Substitutions in a nanobody against a stress-response A/B barrel protein

The target was a stress-response A/B barrel domain-containing protein: MIRHILLIKFKDSSPASEINKLKGLFESMPEKVEGVQSVEWGINDSPEGKNKDYTHSVLMTFKDEVGRQNYLPHVEHDALKEVFRPLLEDIVVFDYTF

The starting binder was a nanobody: DVQLVESGGGLVQAGGSLRLSCAASGFTISDYYMYWGRQAPGKGREWVSGILPGSGSTAYASSVKGRFTISRDNAKNTLYLQMNNLKPEDTALYYCARIDSPDIFADIYWGQGTQVTVSS

The predicted pose of the binder on its target:
């Protein structure tokens, strides 16, 4: 399986309603894209203050490499990016196979 | 200037074979995620097969696995798709593409495509 991890820093101007729309798009991916096994949306609640202004996370799991390669150019991912790109100030992307 | 130029499409009978080529310029193909997609008339884009940067690990959509083979020739900077046992449902515009990275800001560079028509 492949873990796909996003740590997200949103623009200060990003509307909460659009961030919630983005959450729904991410959570719908297992139903819409073959090979996406699961998605988890998280909000930082660490008391240590080490999040470096990244406030939100997405933890996506692909069944295998076919799932990941199918997702990246998928039309549902394109639609997600159109909502995501205007909201986004910075992102860390970290993938690993397990 | 990034360019992707597909060739090798055409009309072929069901059960036949074609080999598609994608000549890349302006970048080194082994440094990027490279893949073949297709779009049939009146349908959305479908990912067909991809090849990882560096290692060259390959993956295939279930509809083509065992029939299609992606490869690359780094010396010629060219991506290939060998298509065997073609079916009418494989009829589509086939294009190669490069994704710069998995990040949300990554650009996708598309070729113009080459038409494949499979007669029954």
């Amino acid at each position: 399986m492949i873990r796909h991890i996003l740590l997200i820093k949103f623009k200060d101007s990003s509307p909460a309603s659009e961030i919630n729309k983005l959450k729904g798009l991410f959570e719908s991916m297992p139903e819409k894209v073959e090979g996406v096994q699961s998605v988890e949306w998280g909000i930082n609640d660490s008391p240590e203050g080490k999040n470096k202004d990244y406030t939100h996370s997405v933890l996506m799991t692909f069944k295998d490499e076919v799932g990941r390669q199918n997702y990246l150019p998928h039309v549902e991912h394109d639609a997600l990016k159109e909502v995501f790109r205007p909201l986004l100030e910075d992102i860390v992307v970290f993938d690993y196979t397990f | 200037d990034v360019q992707l130029v597909e060739s090798g499409g055409g009309l072929v009978q069901a059960g036949g074979s074609l080999r598609l080529s994608c000549a890349a310029s302006g970048f080194t193909i082994s440094d990027y995620y490279m893949y073949w997609g297709r779009q049939a008339p009146g349908k959305g884009r479908e990912w067909v097969s991809g090849i990882l940067p560096g290692s060259g690990s390959t993956a295939y959509a279930s509809s083509v696995k065992g029939r299609f083979t992606i490869s690359r020739d780094n010396a010629k900077n060219t991506l290939y798709l060998q298509m065997n046992n073609l079916k009418p449902e494989d009829t589509a515009l086939y294009y190669c593409a490069r994704i710069d990275s998995p990040d949300i800001f990554a650009d996708i560079y598309w070729g113009q495509g080459t038409q494949v028509t499979v007669s029954s």

The site consisted mostly of helical target residues between E65 and R85, along with P73 and L88 in loops and I91 and V93 in strand structure. Numbering ran sequentially along each chain, with no antibody scheme, and CDR1 to CDR3 denote the binder's variable loops. All structures and binding effects were model predictions, so experiments might show something different. The starting design, which could not be placed reliably on the target, was the first running best.

The first mutant carried I to P at position 104, in CDR3, and was predicted to bind worse than the running best. Neither design had a dependable placement, so contacts could not explain why.

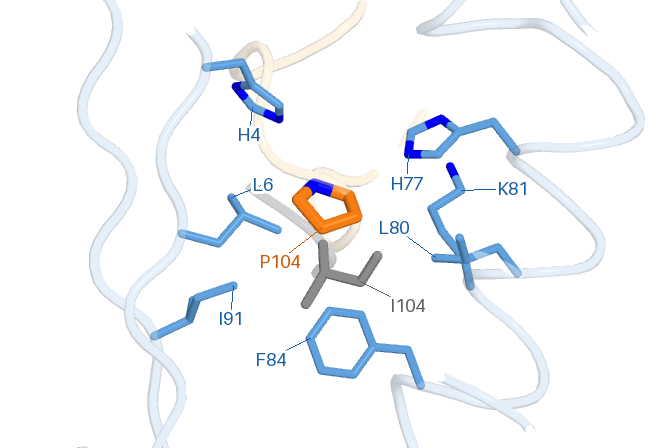
I to P at binder position 104 near target K81, F84 and I91, with the old side chain gray, the new one orange and target residues blue. The close-ups each come from a single predicted structure, whose polar contacts are dashed; the text follows the consensus of the predictions, so the two can differ.

Versus the running best, Y to E at position 33 in CDR1 with L to K at position 52 in CDR2 bound worse in the model. Both substitutions introduced charge, but the binder's placement remained uncertain and their effects could not be separated.

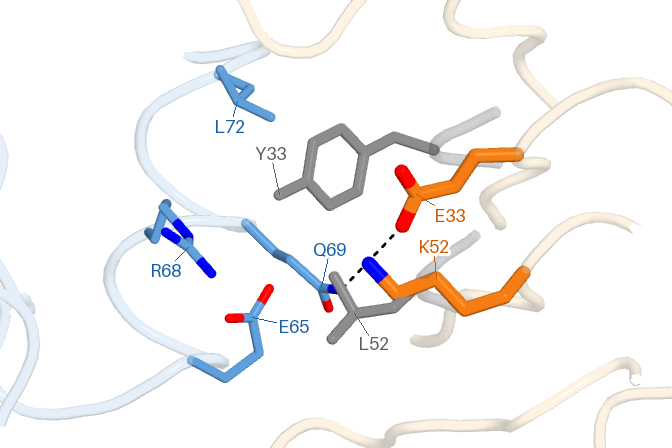
Y to E at position 33 and L to K at position 52, with target E65, R68, Q69 and L72.

The mutant with I to V at position 99, in CDR3, ranked below the running best for predicted binding. The side chain lost one carbon, and there was still no trustworthy interface to interpret.

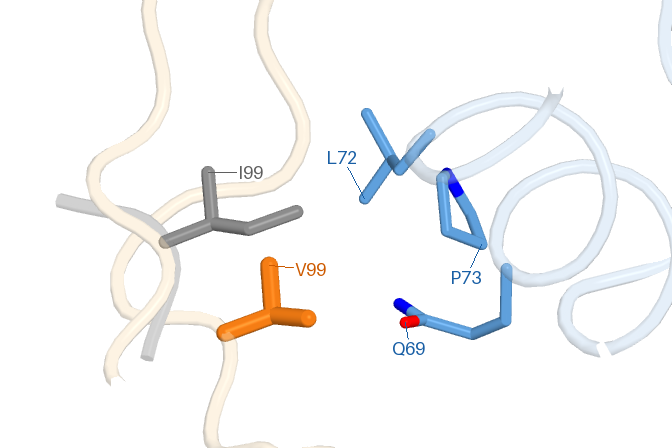
I to V at position 99, with target Q69, L72 and P73.

After G to N at position 50 in CDR2, plus P to N at position 102 and I to K at position 108 in CDR3, predicted binding deteriorated. All added polar groups, but without a settled complex the cause stayed open.

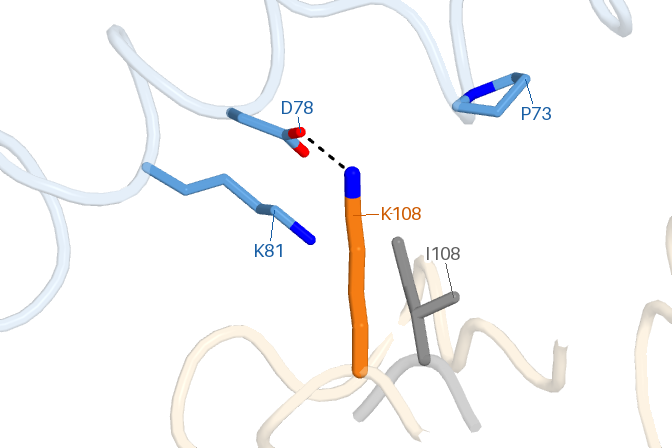
I to K at position 108, with target P73, D78 and K81.

S to L at position 101, in CDR3, was a predicted improvement and became the running best. The binder now had a credible placement, with L101 resting against target L72. Replacing a small hydroxyl-bearing side chain with leucine probably helped bury that nonpolar target residue.

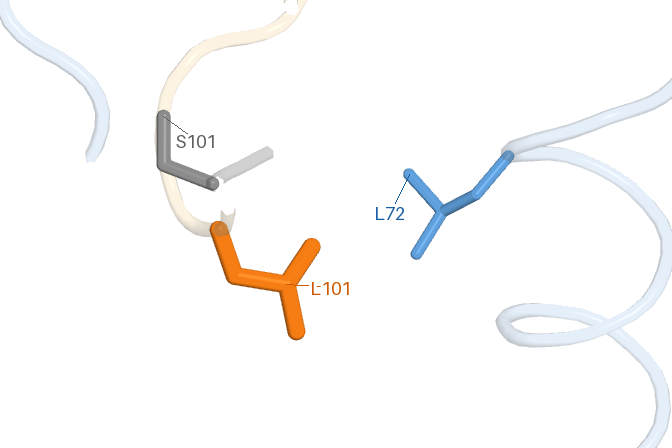
S to L at position 101, with target L72.

According to the prediction, L to N at position 52 with L to S at position 101 bound far worse than the running best. Binder L52 had lain against target E65 and Q69, and L101 against target L72. The mutant could no longer be placed, plausibly in part because it undid the previous gain.

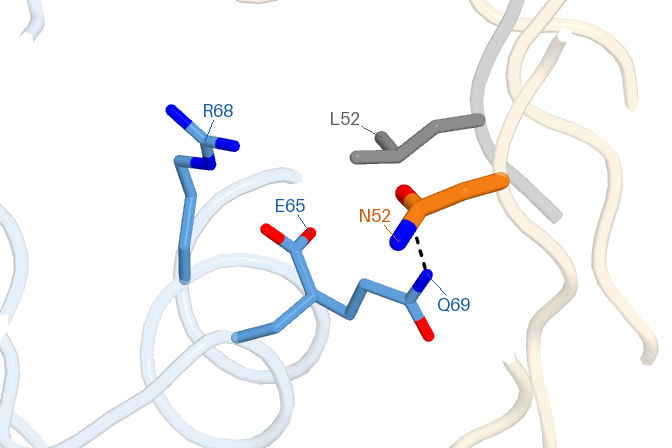
L to N at position 52, with target E65, R68 and Q69.

Versus the running best, L to Y at position 52, I to P at position 104 and F to W at position 105 together bound far worse in the model. In CDR3, I104 had contacted target F84 and I91, while F105 had nestled among target K81, F84, R85 and L88. Larger rings or a constrained backbone may have spoiled the fit, but no reliable complex remained to show which.

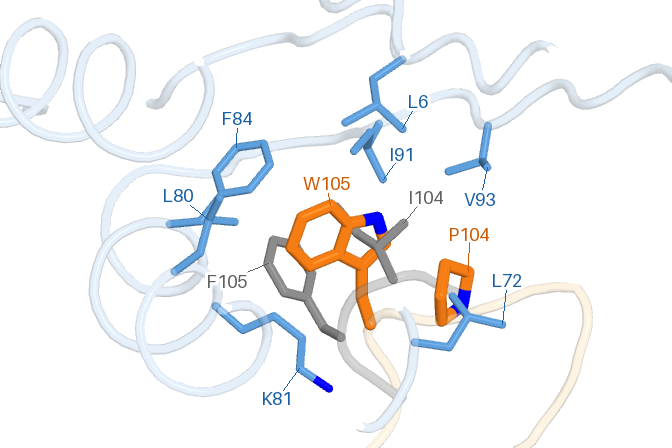
F to W at position 105 and I to P at position 104, with target residues including K81, F84 and I91.

Benchmarked against the running best, Y to W at position 33 with L to S at position 101 ranked far lower for predicted binding. Binder Y33 had hydrogen-bonded to the backbone of target Q69 and leaned on Q69 and L72. With both of these partners of target L72 altered, the placement became uncertain.

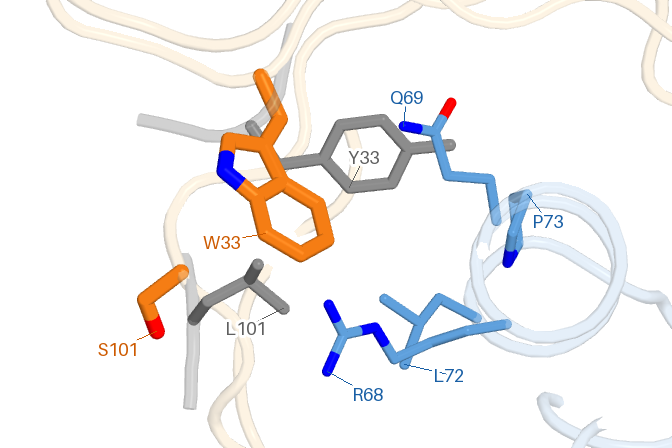
Y to W at position 33 and L to S at position 101, with target R68, Q69, L72 and P73.

After A to G at position 106, in CDR3, computed binding deteriorated. Alanine had only grazed target K81, which hardly explained why the mutant lost its defined placement. Glycine may have made the loop too flexible in this sequence context.

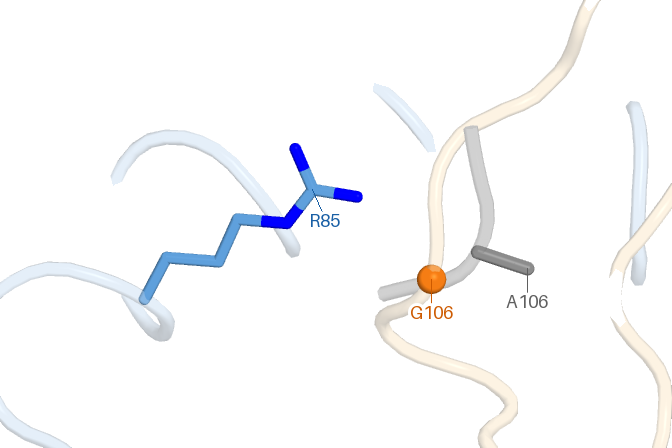
A to G at position 106, with target R85.

L to T at position 52, L to S at position 101 and I to T at position 108 together were a predicted impairment. The old side chains had covered target E65, Q69, L72 and P73. Their smaller, more polar replacements left no dependable complex, and the single L101 mutant remained the running best.

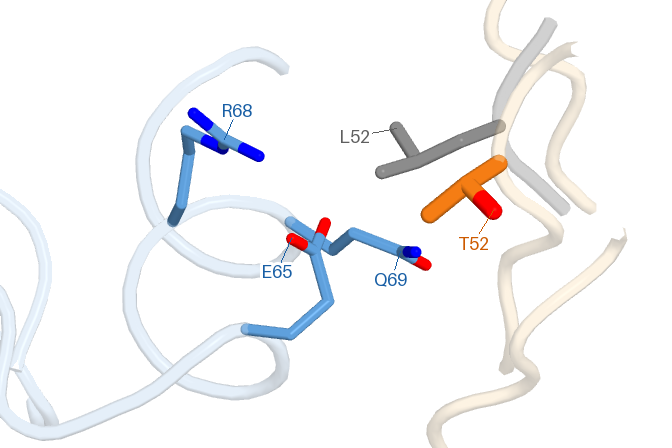
L to T at position 52, with target E65, R68 and Q69.

According to the prediction, P to S at position 102 bound far better than the running best, and it was carried forward. Proline had just brushed target V93, and serine made no consistent target contact. Elsewhere, binder Y33 gained a further hydrogen bond to target Q69. The benefit was presumably indirect, perhaps because removing proline's backbone constraint let the binder seat differently.

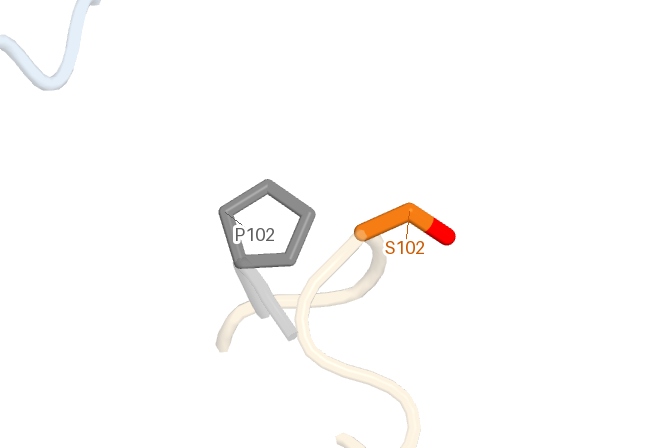
P to S at position 102, with the old binder overlaid on the new placement and no target residue near enough to draw.

Versus the running best, I to P at position 104 with I to S at position 108 bound better in the model, and both were kept. Packing against target I91 and P73, respectively, faded to light contact. However, binder D107 gained a salt bridge to target R85, while also approaching the like-charged target D78. That bridge may have outweighed the costs, though neither substitution could be credited alone.

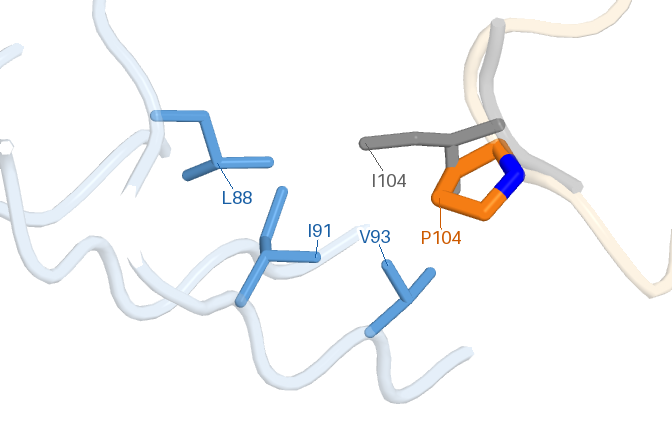
I to P at position 104, with target L88, I91 and V93.

The mutant with L to T at position 52 and S to T at position 57, both in CDR2, ranked about level with the running best for predicted binding and was not kept. T57 retained serine's backbone hydrogen bond to target Q69 and added packing against target E65. T52 only skimmed Q69, and binder Y33 lost its bond to that residue's backbone, so gains and losses may have cancelled.

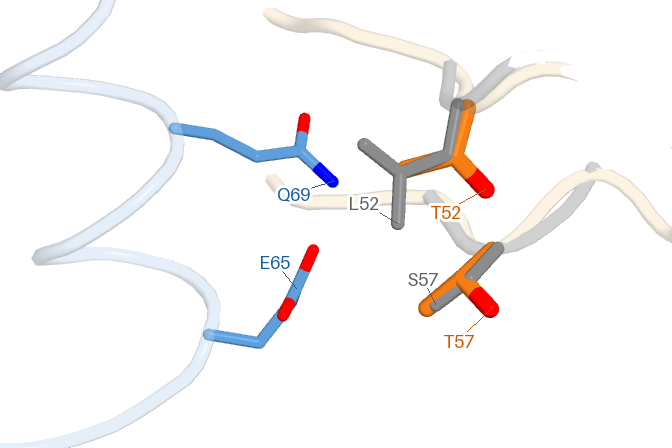
S to T at position 57 and L to T at position 52, with target E65 and Q69.

After G to T at position 50, predicted binding deteriorated sharply. Glycine had sat just within reach of target Q69, and the mutant had no reliable placement. There was probably too little room for a branched side chain.

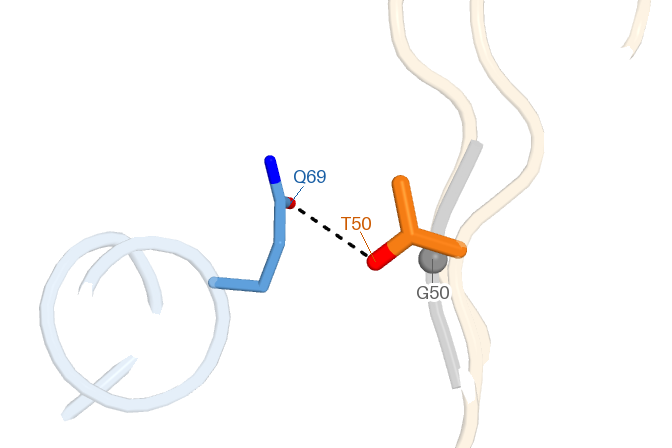
G to T at position 50, with target Q69.

I to D at position 99, F to W at position 105 and D to L at position 107 together were a large predicted impairment, leaving the complex undefined. Binder I99 had covered target L72 and P73, a nonpolar surface ill suited to a charge. Leucine could not replace the salt bridges from D107 to target K81 and R85, and the ring at 105 grew. Any of these could have contributed.

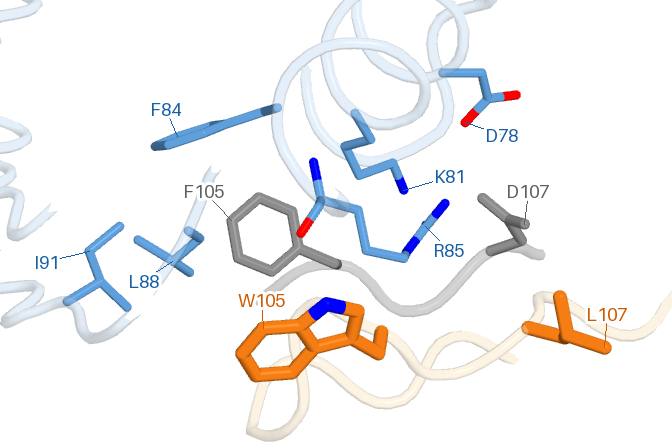
F to W at position 105 and D to L at position 107, overlaid on the earlier design's placement, with target residues including D78, K81, F84 and R85.

According to the prediction, I to F at position 99 with F to W at position 105 bound far worse than the running best. F99 kept contact with target L72 but lost P73. W105 traded packing against target R85 for I91, while keeping the backbone hydrogen bond to R85. These modest shifts did not fully explain the drop, though the added bulk may have strained the fit.

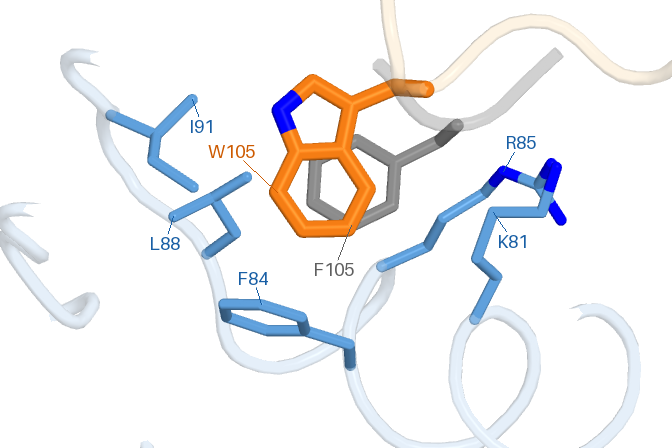
F to W at position 105, with target K81, F84, R85, L88 and I91.

Versus the running best, Y to N at position 33 bound far worse in the model, and the placement became unreliable. Tyrosine had combined hydrogen bonding to target Q69 with packing against Q69 and L72. Asparagine can also hydrogen-bond, but probably lacked the necessary reach and ring surface.

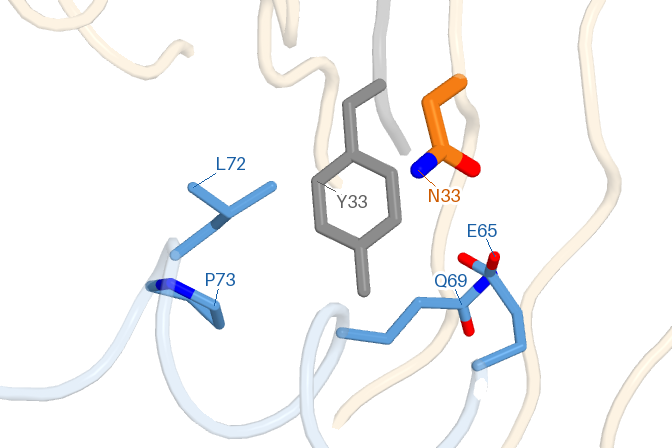
Y to N at position 33, with target E65, Q69, L72 and P73.

After P to I at position 104, A to G at position 106 and D to N at position 107, predicted binding improved, and all were kept. The restored isoleucine packed against target I91, and G106 preserved alanine's backbone hydrogen bond to target K81. Neutral N107 exchanged the salt bridges for a hydrogen bond to K81 and removed the like-charge pairing with target D78. Better packing and less repulsion were both plausible causes. Glycine at 106 had fared worse alone, so either its context mattered or its companions compensated.

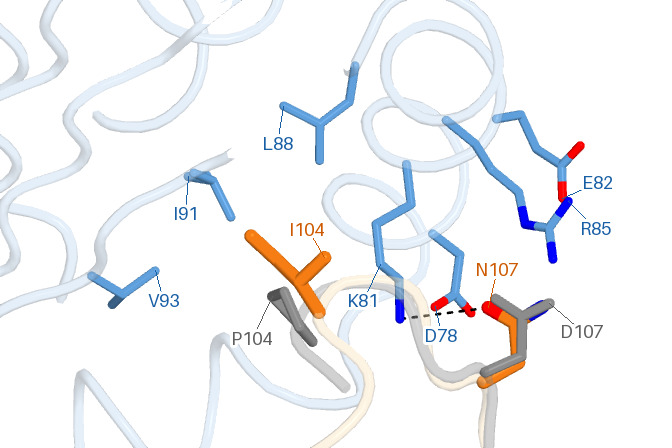
D to N at position 107 and P to I at position 104, with target residues including D78, K81, R85 and I91.

This mutant was the best design overall, with a confidently modelled interface and far better predicted binding than the start. It retained S to L at position 101, P to S at position 102, A to G at position 106, D to N at position 107 and I to S at position 108, all in CDR3.

Its sequence was: DVQLVESGGGLVQAGGSLRLSCAASGFTISDYYMYWGRQAPGKGREWVSGILPGSGSTAYASSVKGRFTISRDNAKNTLYLQMNNLKPEDTALYYCARIDLSDIFGNSYWGQGTQVTVSS

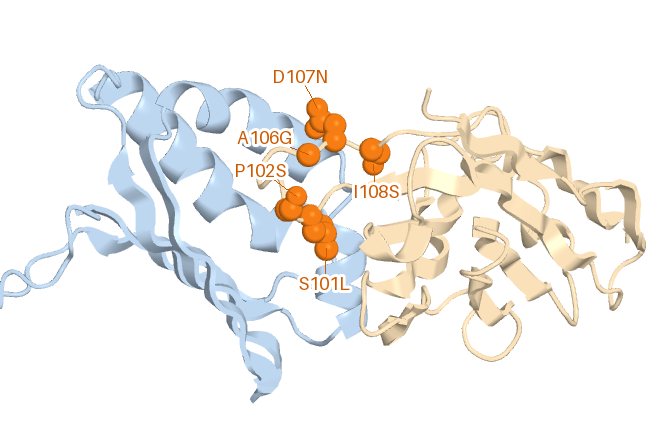
The whole final complex, with the target pale blue, the binder pale orange and side chains differing from the start as orange spheres.

Against this target, the predictions favored nonpolar cover for target L72 and P73, supplied by binder I99 and L101 with support from Y35 and framework W47. Around target Q69, they favored tyrosine at binder position 33, for both its ring and its hydroxyl, and glycine at 50. Binder L52, A59 and the backbone at 57 completed that region, where threonines at 52 and 57 were tolerated together.

Across the site, the favored design set binder F105 among target K81, F84, R85 and L88, and I104 against target I91, although proline at 104 also appeared in one improved mutant. It offered target K81 hydrogen bonds from the backbone at 106 and a neutral amide at 107, without bringing that residue into charge conflict with target D78. Serine was strongly preferred to proline at 102, despite making no lasting contact.

The predictions argued against shortening Y33 to asparagine, filling position 50 or returning 101 to serine. Tryptophan at 105 and charge or aromatic bulk at 99 also looked best avoided, with the caution that these were only tested alongside other substitutions.